Engineer: What surface does this antibody Fv cover on its target, a HeH/LEM domain-containing protein from Bacillales?

Target: MPFNVVLAKNAKVNGKRYKSGQTAENVSDELFEELEERGLVTSHEAVENNDDKLPDYKKITADQIKEQLAKLEIDFEGVADKKDLYALLEEALKKEGE

Starting design: VH: QVQLQQPGAELVKPGASVKLSCKASGYTFTKHLMHWVKQRPGRGLEWIGRIDPKNGKTKYNEKFKSKATLTVDKPSSTAYMQLSSLTSEDSAVYYCARMEGFSITGGNYWGQGTTLTVSS VL: QAVVTQESALTTSPGETVTLTCRSSTGAVTLLEAVNWVQEKPDHLFTGLIGGTDRRYPGVPARFSGSLIGDKAALTITGAQTEDEAIYFCALRDGYPWVFGGGTKLTVL

Analyst: A mostly helical face, running from the acidic D51 and D52, across a hydrophobic patch around P55, I60 and L89, to E96 and E98 at the C-terminus. Every structure and binding effect here is computed, not measured. H: and L: mark the antibody's heavy and light chains, each numbered sequentially, and unprefixed residues are the target's. Each mutant is compared with the template, the best design so far.

Engineer: What does H:L33→R + L:L31→N do?

Analyst: Predicted affinity decreases sharply. H:L33 in CDR-H1 only grazes G97, while L:L31 in CDR-L1 rests against P55 and K59. The mutant has no reliable placement. Losing nonpolar contact may matter, but the two mutations can't be separated.

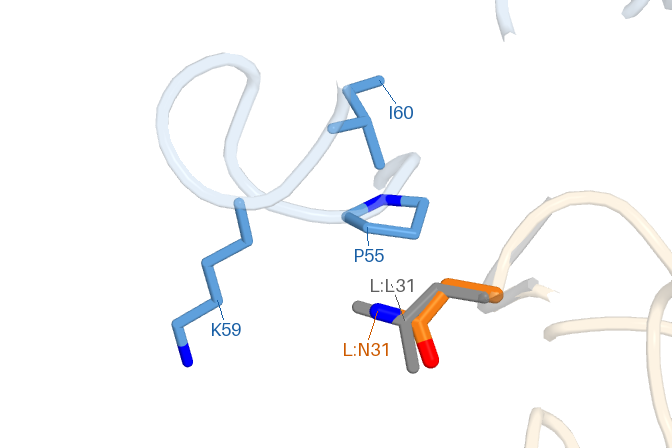
L:L31→N overlaid on the template's pose near P55, K59 and I60, with the old side chain gray, the new one orange and target residues blue. The close-ups each come from a single predicted structure, whose polar contacts are dashed; some don't hold up in repeat predictions, and the text doesn't count them.

Engineer: And H:S103→L + L:L32→Y?

Analyst: The modelled interface deteriorates badly, leaving the pose uncertain. H:S103 in CDR-H3 hydrogen-bonds to D52, which a leucine side chain cannot do. L:L32 nestles among P55, I60, Q64, I65, Q68 and L89, where tyrosine may be too bulky. Either could be responsible.

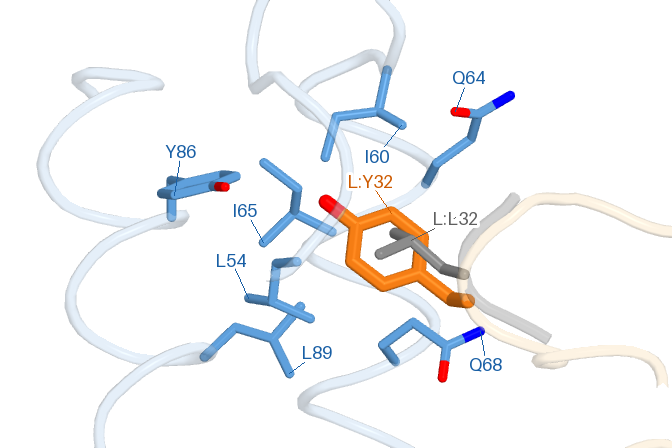
L:L32→Y overlaid on the template's pose among I60, I65, Q68 and L89.

Engineer: What about H:R98→G + L:D94→S?

Analyst: It comes out far behind in the prediction. H:R98 has no lasting target contact, but L:D94 in CDR-L3 forms a salt bridge with K71. Serine gives up that charge, and glycine might loosen CDR-H3. No dependable pose emerges to distinguish these explanations.

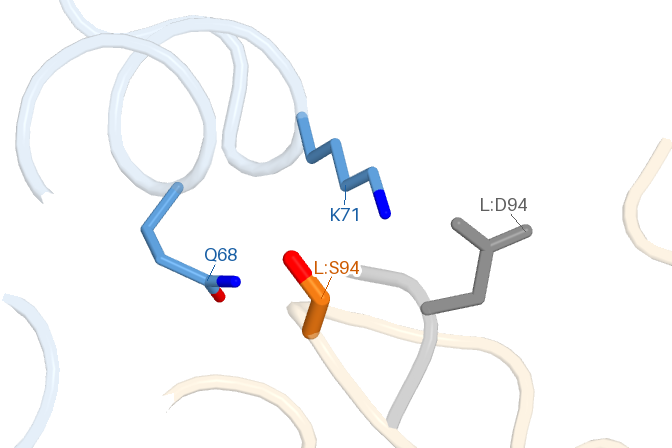
L:D94→S overlaid on the template's pose beside Q68 and K71.

Engineer: L:L32→I on its own?

Analyst: The modelled interaction gets much weaker, with no trustworthy pose. Isoleucine is as large and hydrophobic as leucine but branches closer to the backbone, so the pocket around I60 and I65 seems to select for shape.

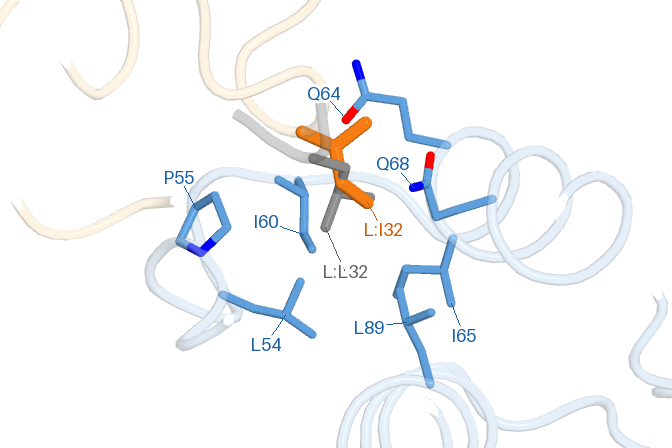
L:L32→I among P55, I60, I65 and L89.

Engineer: How does L:R55→K fare?

Analyst: Predicted affinity increases, and this becomes the template. The CDR-L2 arginine forms a salt bridge with D51, whereas lysine makes no persistent contact. The binder shifts, and H:S103 loses D52 and H:I104 loses D51. In exchange, H:K59 meets E96, H:F102 meets K53, and L:E33 forms a salt bridge with K71. The benefit may come from that repositioning.

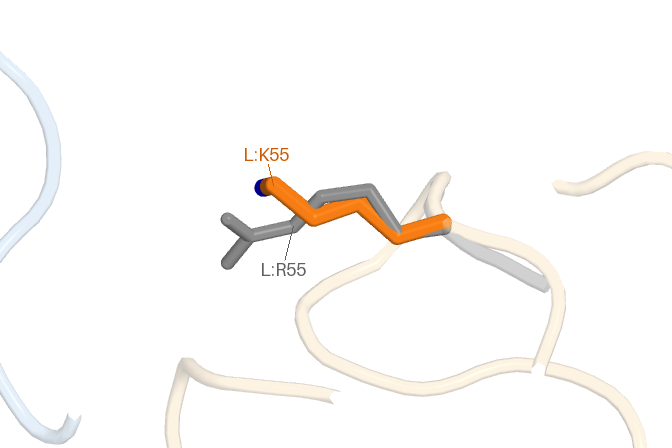
L:R55→K with the old binder overlaid on the new pose and no target residue close enough to draw.

Engineer: What happens with H:F102→L?

Analyst: It falls behind in the prediction. Leucine at this CDR-H3 position still lies against K53, L54 and P55, but the pose moves. Heavy-chain contacts with N49 appear, while H:R50 loses its hydrogen bond to the E96 backbone and L:Y96 leaves L72. The broad phenylalanine ring may seat the binder better.

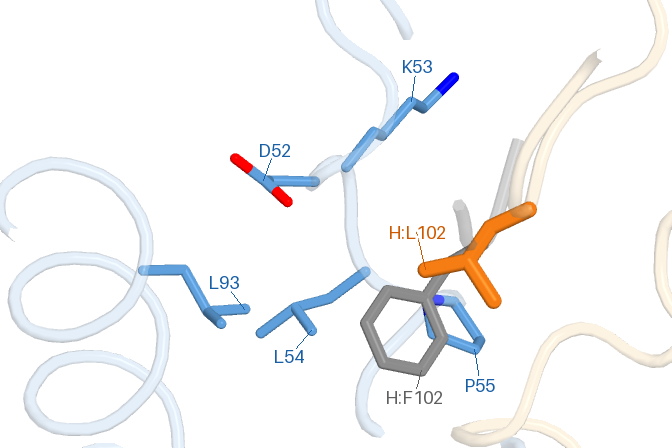
H:F102→L beside K53, L54 and P55.

Engineer: And L:Y96→E?

Analyst: Predicted affinity drops steeply. The CDR-L3 tyrosine lies against L72 and E96, while glutamate only brushes E96 in a shifted pose. It removes the ring and brings acid near acid, both plausible costs.

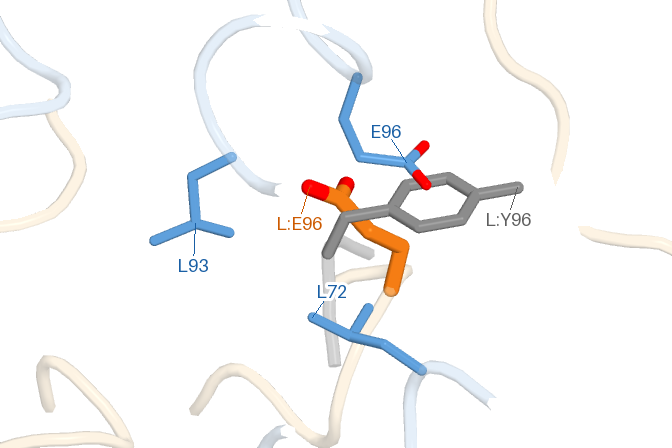
L:Y96→E near L72, L93 and E96.

Engineer: What about L:T30→E?

Analyst: The modelled interface deteriorates severely, and the placement becomes unreliable. This CDR-L1 threonine sits against Q64. Glutamate is longer and might be repelled by nearby E67.

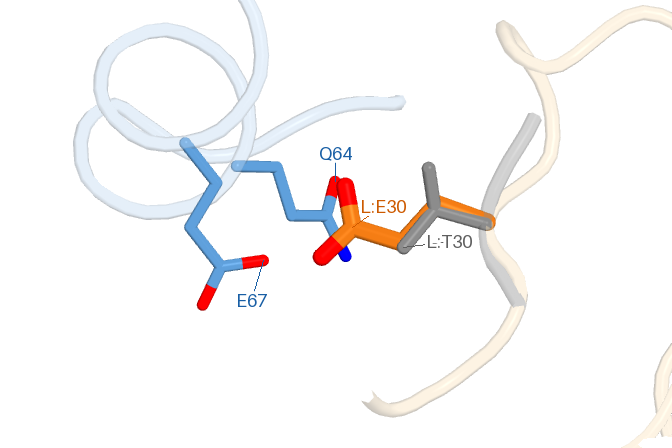
L:T30→E overlaid on the template's pose near Q64 and E67.

Engineer: H:R98→Y?

Analyst: Predicted affinity is essentially unchanged, so the template stays. The pose shifts, but neither residue, at the base of CDR-H3, holds on to the target. Arginine does not appear essential here.

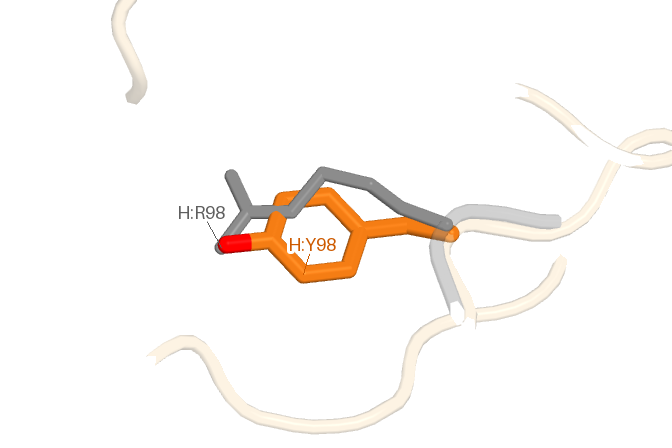
H:R98→Y with the old binder overlaid on the new pose and no target residue within drawing range.

Engineer: What does L:L32→A do?

Analyst: The modelled interaction gets far weaker, with no credible pose. Alanine would leave most of leucine's pocket empty. Together with the isoleucine result, this suggests that both volume and shape matter.

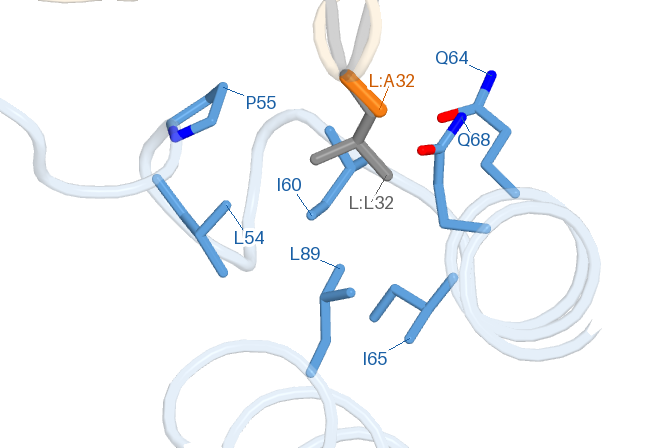
L:L32→A overlaid on the template's pose among P55, I60, I65 and L89.

Engineer: And H:T28→I?

Analyst: It comes out about level in the prediction and isn't kept. The CDR-H1 threonine skims E45, and after a shift isoleucine leans on E25. Nonpolar contact with an acidic residue probably offers little.

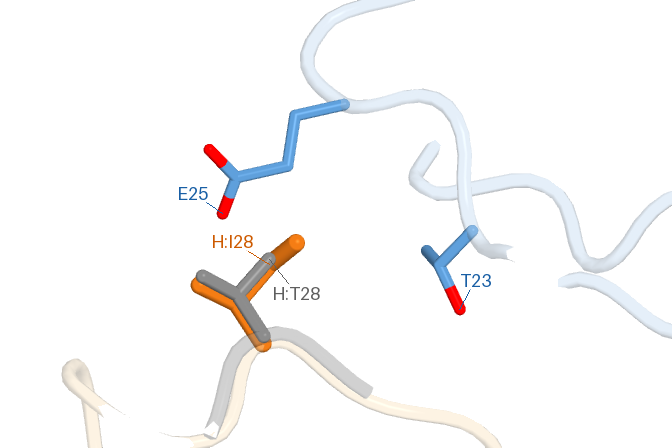
H:T28→I near T23 and E25, with the old binder overlaid on the new pose.

Engineer: How about H:R50→F + L:Y96→K?

Analyst: Predicted affinity decreases. In CDR-H2, phenylalanine touches E96 but cannot reproduce arginine's hydrogen bond to its backbone. Lysine loses tyrosine's contact with L72 and only grazes E96. The pose moves, and neither mutation can be singled out.

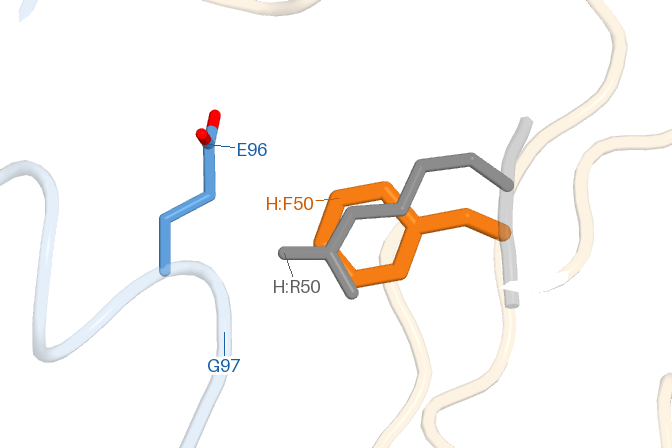
H:R50→F beside E96 and G97.

Engineer: L:Y96→Q?

Analyst: This mutant lands well behind in the prediction. Glutamine holds neither L72 nor E96, and although the shifted pose brings L:D94 against K71, that doesn't compensate. Since a neutral replacement also suffers, the missing ring explains the losses here better than charge alone.

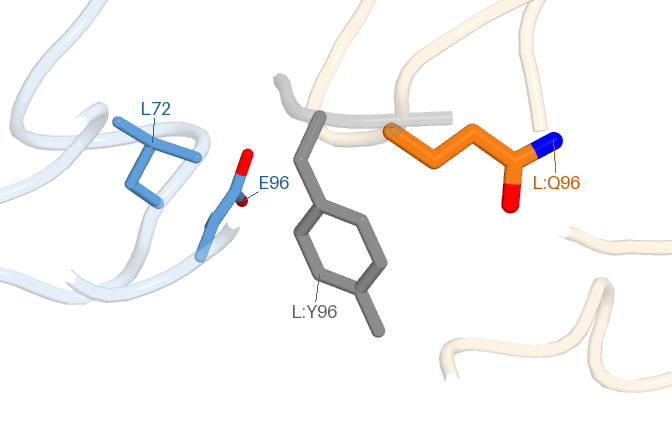
L:Y96→Q near L72 and E96.

Engineer: What about H:R50→G + H:F102→Y?

Analyst: The modelled interface deteriorates greatly. Glycine gives up the hydrogen bond to E96. Tyrosine keeps K53, L54 and P55 and adds L93, and in the altered pose H:N55 hydrogen-bonds to the E98 backbone. Losing arginine is a plausible cause, but tyrosine isn't tested alone.

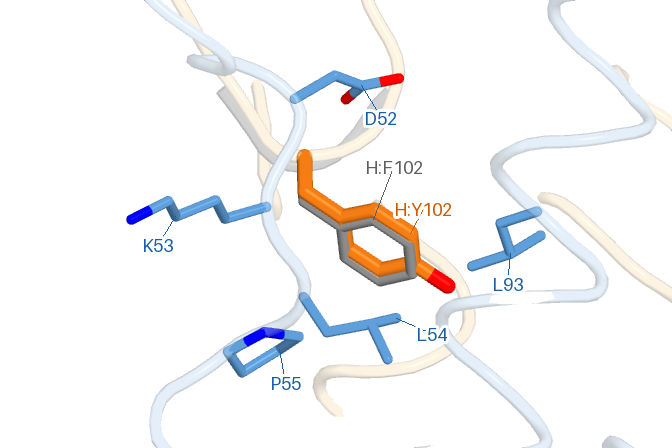
H:F102→Y beside K53, L54, P55 and L93, with the old binder overlaid on the new pose.

Engineer: And L:P97→L?

Analyst: The modelled interaction gets stronger, making this the new template. Neither residue keeps a target contact, but nearby L:R93 gains a hydrogen bond to Q68. Removing proline's backbone constraint may let CDR-L3 settle differently.

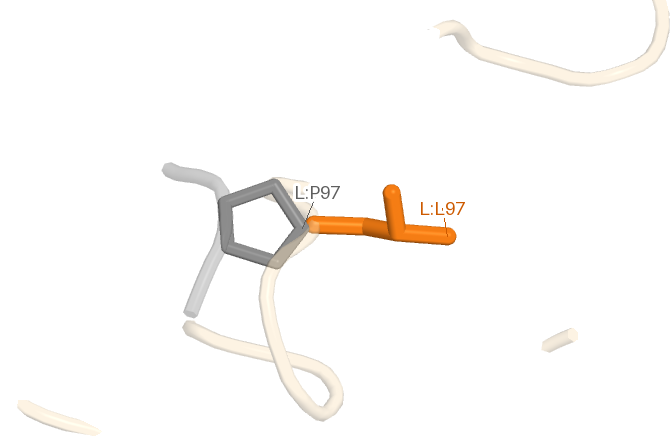
L:P97→L, with no target residue near enough to draw.

Engineer: What does L:R93→L do?

Analyst: Predicted affinity decreases substantially. Arginine hydrogen-bonds to Q68 and lies against the target's L93. Leucine loses both and the binder moves, so the position seems to need arginine's reach and polar tip.

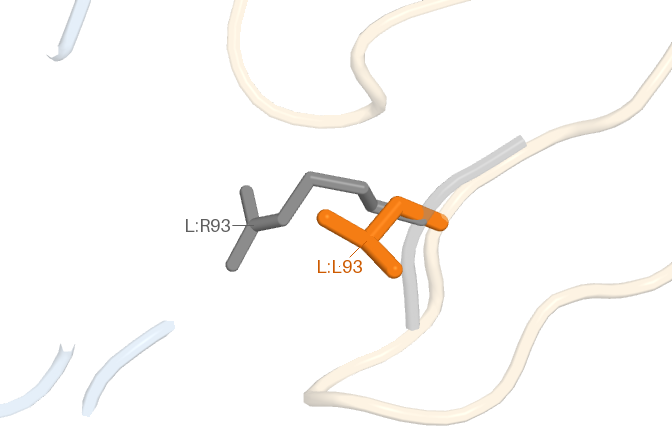
L:R93→L with the old binder overlaid on the new pose and no target residue close enough to show.

Engineer: And H:E100→P + L:E33→L?

Analyst: The modelled interface improves, and both mutations are kept. H:E100 in CDR-H3 has no stable contact, while proline just reaches E98. In CDR-L1, leucine trades a hydrogen bond with Q68 for a light touch. As the pose shifts, L:R93 also loses Q68, but H:L33 settles on E96, H:R50 hydrogen-bonds to the K95 backbone, and H:K59 forms a salt bridge with E73. Shedding negative charge near an acidic surface may help, though neither mutation is isolated.

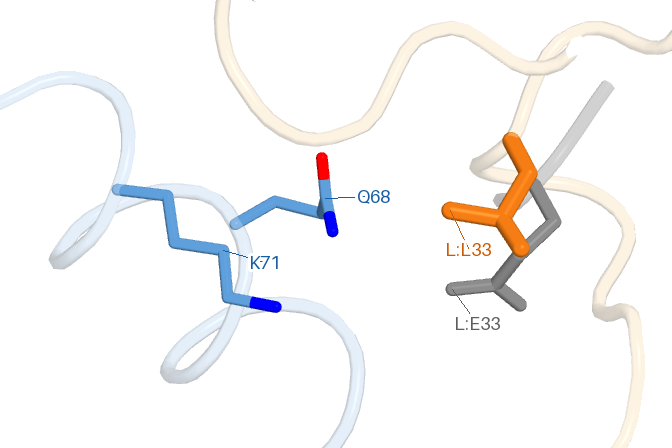
L:E33→L beside Q68 and K71.

Engineer: Which design is best overall?

Analyst: That one, carrying L:R55→K + L:P97→L + H:E100→P + L:E33→L. It comes out far ahead of the start in the prediction, with a confidently modelled interface.

Final design: VH: QVQLQQPGAELVKPGASVKLSCKASGYTFTKHLMHWVKQRPGRGLEWIGRIDPKNGKTKYNEKFKSKATLTVDKPSSTAYMQLSSLTSEDSAVYYCARMPGFSITGGNYWGQGTTLTVSS VL: QAVVTQESALTTSPGETVTLTCRSSTGAVTLLLAVNWVQEKPDHLFTGLIGGTDKRYPGVPARFSGSLIGDKAALTITGAQTEDEAIYFCALRDGYLWVFGGGTKLTVL

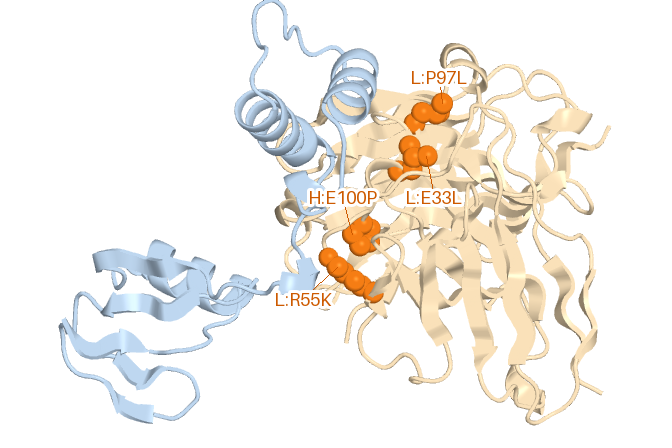
The whole final complex, with the target pale blue, the binder pale orange and side chains that differ from the start as orange spheres.

Engineer: So what does this target want from a binder?

Analyst: The predictions favor leucine at L:32 in the hydrophobic pocket, a small threonine at L:30 against Q64, phenylalanine at H:102 over L54 and P55, and tyrosine at L:96 against E96. They favor arginine at L:93, which ends up paired with E98.

With less direct evidence, they support leucine at L:31, salt bridges from H:R50 to E96 and from L:D94 to K71, and CDR-H3 hydrogen bonds to D52 and E98. The predicted gains come from positions whose new side chains hardly touch the target at first, probably through better seating of other residues. The predictions argue against resizing or rebranching L:L32, removing the rings at H:102 and L:96, stripping the arginine from L:93, and placing glutamate at L:30 or L:96 near the target's own acids.